Substitutions in a minibinder against a Paramecium HSF-type domain

The surface covered by the binder was a stretch of strands and loops flanked by helices, with a hydrophobic centre and a rim of charged and polar side chains. It belonged to an HSF-type DNA-binding domain-containing protein from Paramecium, and a 73-residue minibinder lay against it with its first two helices. Nothing was measured experimentally: all structures and binding effects were computational predictions.

Target sequence: MQQLQIHKQDADLTQRKFDKNQGFISKLKKMLLDQKFKDIIYILESNDGFIIMNLQQFIKQVLPEQFKQINYQSFRRQLNYYGFKCLNKEKNSVEYVNKQFNIHSETQIKKIIKQNSEVNYFETSFNQLEELRLNQLILHKQIEEIKILQEKIMKNTQNNTIVIFLQISLEIFTILNQK

Starting binder: SPPARLNEAEKEAFMKRFRELFAPHRGEARKSDSPASRRLYREAIRLYQEGYAAVQAGDRREAERTLREMEAL

Each mutant was built on the working design, the best binder so far, and compared with it.

The first mutant carried M15I in helix 1, where methionine had rested against target D39. With M15I installed, the binder was predicted to be far inferior. No reliable binding mode emerged, perhaps because a short, branched side chain could not follow the path of flexible methionine.

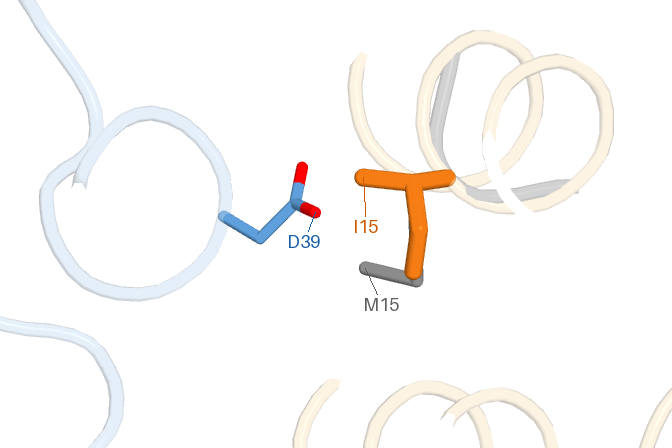
M15I overlaid beside target D39, with the old side chain in gray, the new one in orange and target residues in blue. In every panel, a dashed line is a polar contact in that particular model; the text goes by what most predictions agree on, which may be fewer bonds.

R26M and Q56N came together. In helix 1, R26 had touched target L44 and formed a salt bridge with E95, while Q56 in helix 2 only grazed target Q57. Predicted binding was impaired. M26 lay against target Y42, L44 and I51, N56 made no lasting contact, and binder Y41 lost its hydrogen bond to E95. The added hydrophobic contact may not have repaid the lost polar bonds, although Q56N could have contributed.

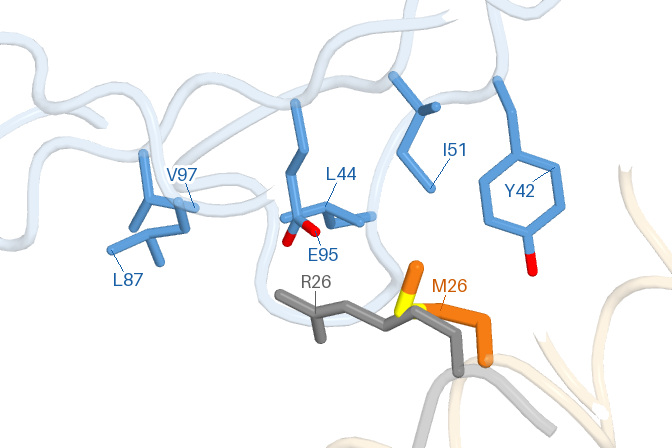
R26M near target Y42, L44, I51 and E95.

Y41W replaced a helix 2 tyrosine that leaned on target N88 and hydrogen-bonded to E95. The result was modelled as a much looser binder, with no dependable placement on the target. Tryptophan is bulkier and lacks the hydroxyl, and either difference could have mattered.

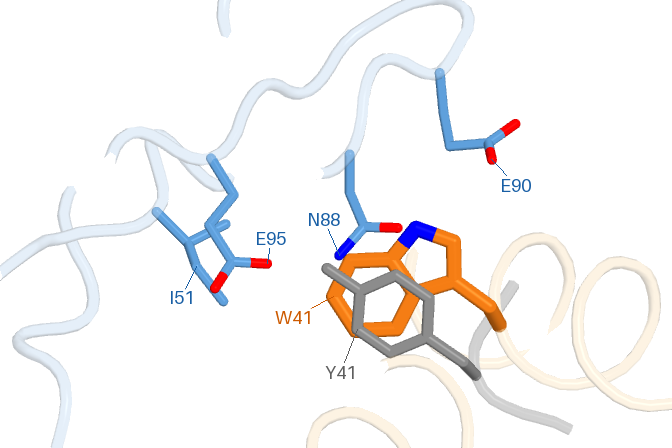
Y41W near target N88, E90 and E95.

R26L and Y41D together changed two of the binder's partners for target E95. When they were introduced, computed binding weakened greatly, and no convincing complex formed. Leucine cannot hydrogen-bond through its side chain, and aspartate would probably be repelled by E95, but their effects could not be separated.

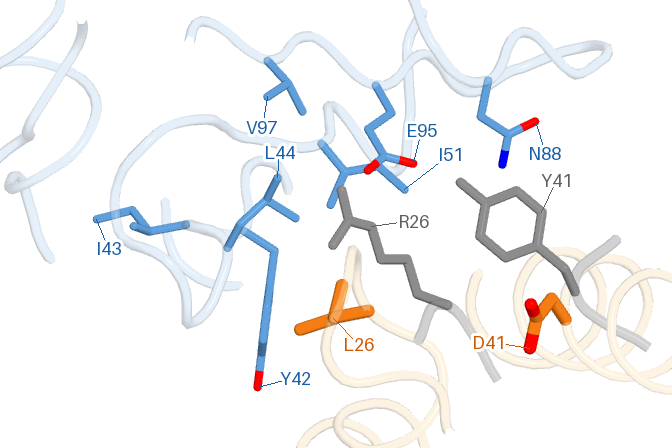
R26L and Y41D near target L44, N88 and E95.

F22W and R30L both lay in helix 1. F22 had sat on target Y42, I51 and M53, and R30 had formed a salt bridge with E95. With both installed, the binder was expected to be inferior. W22 kept the same neighbours, L30 made no stable contact, and binder Y52 traded its hydrogen bond to target Q57 for contact with I40. The larger ring, the missing salt bridge or both may have been responsible.

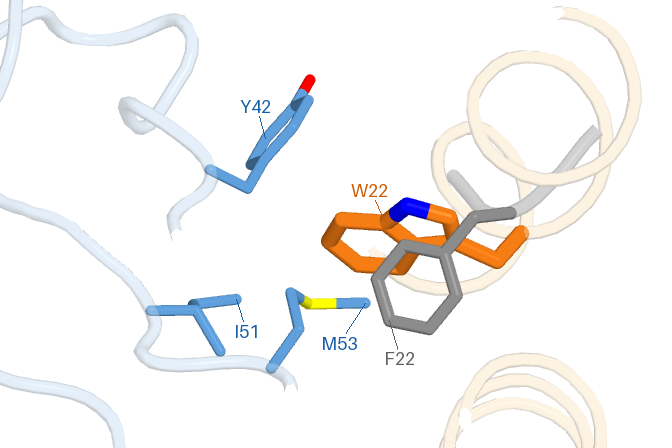
F22W against target Y42, I51 and M53.

E12K reversed a helix 1 charge that had paired with target K38, and E62A changed a helix 3 residue with no persistent target contact. Predicted binding improved. Neither new residue held on to the target, and binder Y52 again gained I40 while losing its bond to Q57. These contacts did not explain the gain, but the salt bridge was evidently dispensable. Both substitutions entered the working design.

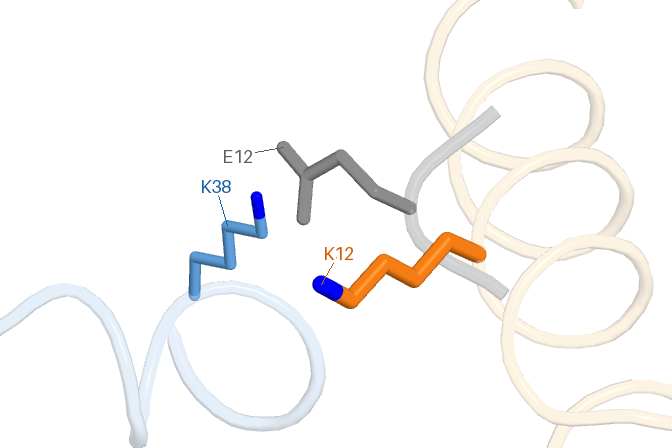
E12K beside target K38.

M15K altered the methionine resting on target D39. This mutant was computed to bind far more loosely, and it found no credible docked position. Lysine might seem a natural partner for aspartate, but together with M15I, the result suggested a need for a side chain both unbranched and nonpolar.

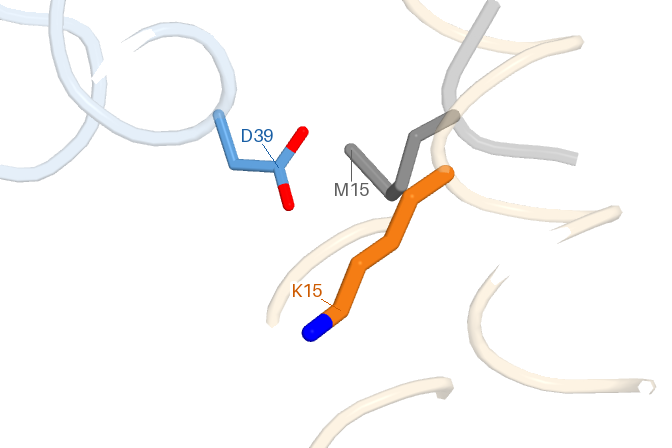
M15K beside target D39.

I45V and Y48K were combined in helix 2. I45 had touched target S93, while Y48 contacted D39 and M53 and hydrogen-bonded to the D39 backbone. Their introduction sharply weakened predicted binding, leaving the binder's position uncertain. Valine shortened one side chain and lysine removed a ring and its hydroxyl, so either could have spoiled the fit.

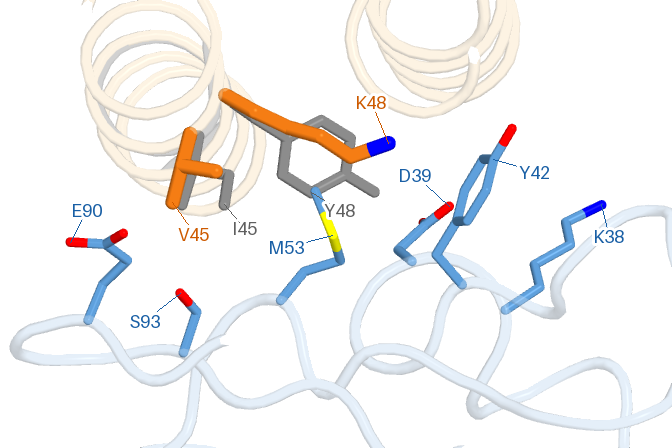
I45V and Y48K overlaid near target D39, M53 and S93.

R19M removed a helix 1 arginine that, in the working design, lay against target K38 despite their like charges and formed a salt bridge with D39. With R19M installed, the binder was predicted to be far inferior. M19 and binder A23 now contacted target Y42. The salt bridge was probably worth more than this new packing and the relief of repulsion.

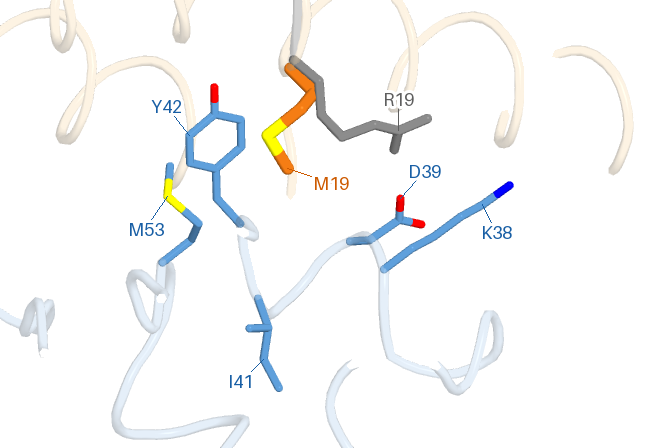
R19M near target K38, D39 and Y42.

F22K replaced the ring covering target Y42, I51 and M53. Modelled binding was severely impaired, and no trustworthy complex was obtained. Burying a charge against this hydrophobic patch would likely be costly.

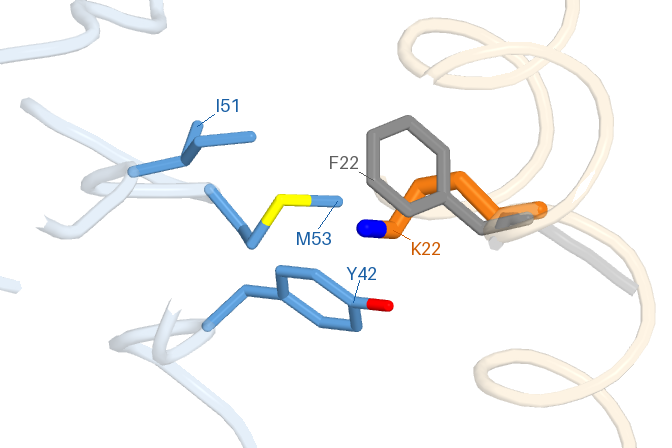
F22K overlaid near target Y42, I51 and M53.

F22A and R26A trimmed that same ring and the arginine reaching target L44 and E95. The mutant was expected to bind much more loosely, and it had no well-defined placement. Two methyl groups presumably left too much of the patch uncovered, though neither substitution was tested alone.

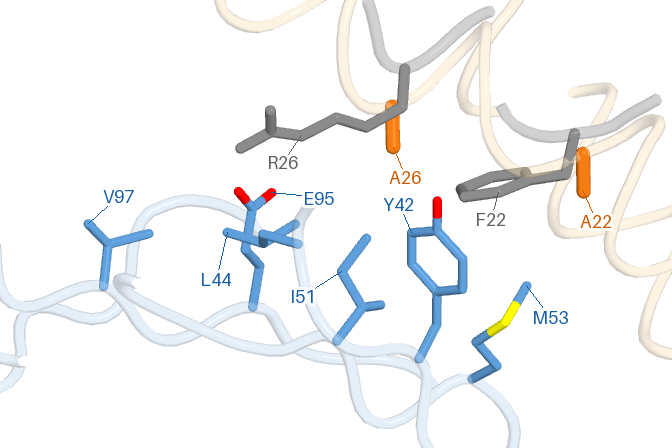
F22A and R26A near target Y42, L44, I51, M53 and E95.

F22Y added a hydroxyl to the ring on the hydrophobic patch, and R30L removed an arginine that by then sat near the like-charged target K99. When both were introduced, predicted binding fell steeply, with no reliable binding mode. R30L had allowed a complex alongside F22W, which cast suspicion on the hydroxyl, but the working design had changed since then.

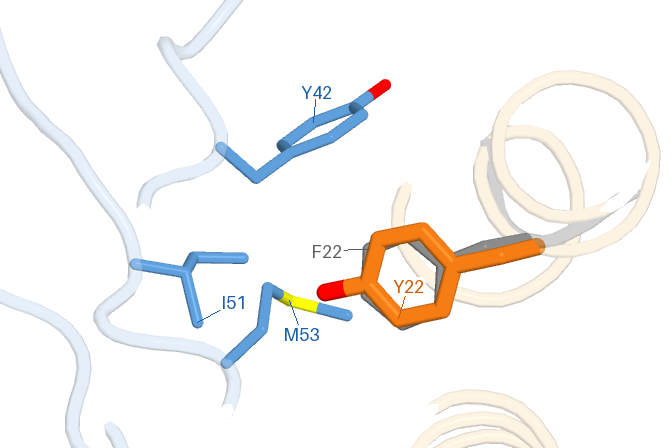
F22Y overlaid near target Y42, I51 and M53.

F22R and Y52Q replaced the ring on target Y42, I51 and M53 and a helix 2 tyrosine lying against D39, I40 and Q57. With both installed, the binder was computed to be far inferior and could not be placed with confidence. Arginine may have suited the patch as poorly as lysine did, so the effect of Y52Q remained unknown.

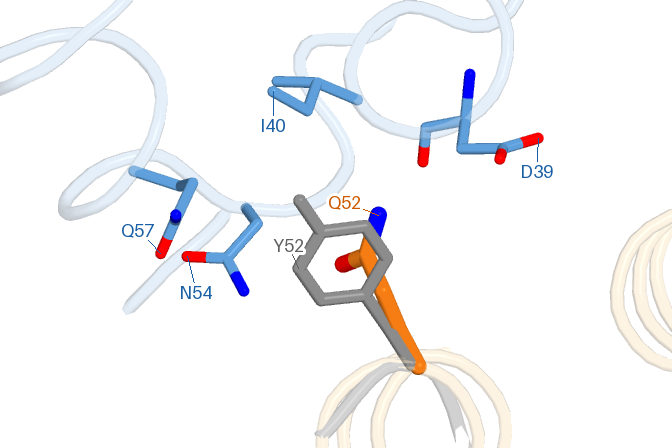
Y52Q overlaid near target D39, I40 and Q57.

R26Y exchanged the arginine that touched target L44 and paired with E95. Predicted binding improved. Y26 lay against target L44, I51 and E95 and hydrogen-bonded to E95. Elsewhere, binder I45 gained contact with target M53, and binder Y41 gave up its bond to E95. Tyrosine probably succeeded by covering hydrophobic surface while still offering E95 a polar partner, which methionine could not do. R26Y joined the working design.

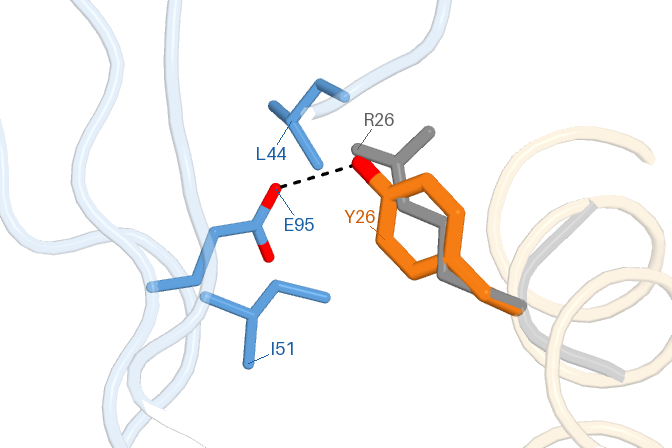
R26Y overlaid near target L44, I51 and E95.

Q49D shortened a helix 2 glutamine that touched target N92 and hydrogen-bonded to the backbones of M53 and N92, while T66A changed a helix 3 residue without steady target contact. The mutant was modelled as a looser binder. D49 bonded only to N92, A66 remained out of contact, and binder Y52 picked up target N54. Aspartate's shorter reach and lack of a donor group plausibly explained the loss, although T66A could not be excluded.

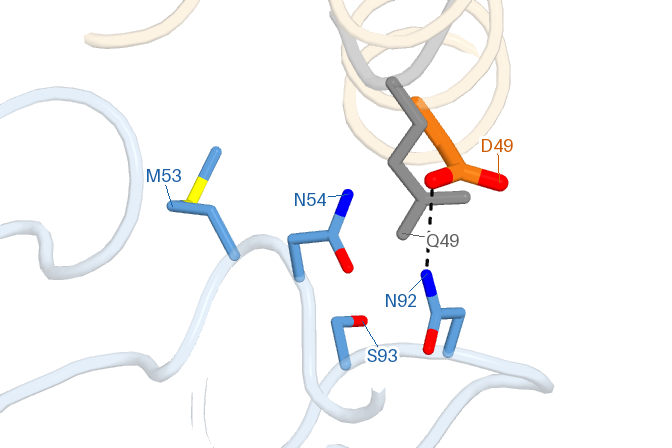
Q49D near target M53, N54, N92 and S93.

The best design overall carried E12K, R26Y and E62A. It had a confidently modelled interface and was predicted to bind far better than the starting binder.

Final binder: SPPARLNEAEKKAFMKRFRELFAPHYGEARKSDSPASRRLYREAIRLYQEGYAAVQAGDRRAAERTLREMEAL

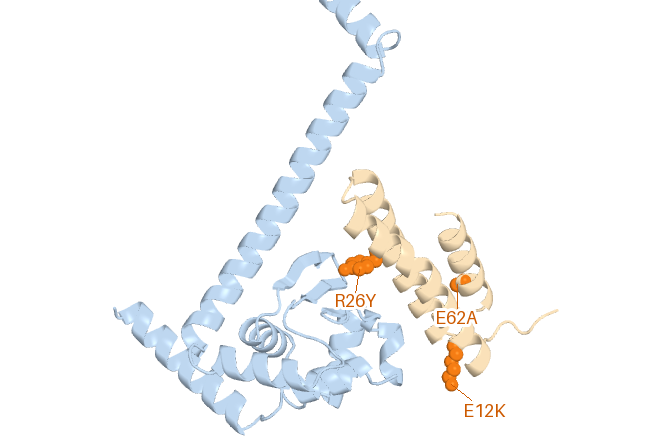
The final complex, with the target in pale blue, the binder in pale orange and the side chains that differ from the start as orange spheres.

On helix 1, the predictions favored phenylalanine at 22 over the target's Y42, I51 and M53, and tyrosine at 26 to join hydrophobic packing with a hydrogen bond to E95. Target D39 was best served by flexible, nonpolar M15 and positively charged R19. On helix 2, they favored keeping Y41, which finally hydrogen-bonded to target N88, and, on evidence from paired substitutions only, I45 and the backbone-bonding Y48 and Q49, with Y52 covering target D39, I40 and Q57. They argued against charge at 22, branching or charge at 15, extra bulk at 41, and trading polar bonds to target D39 or E95 for hydrophobic contact alone.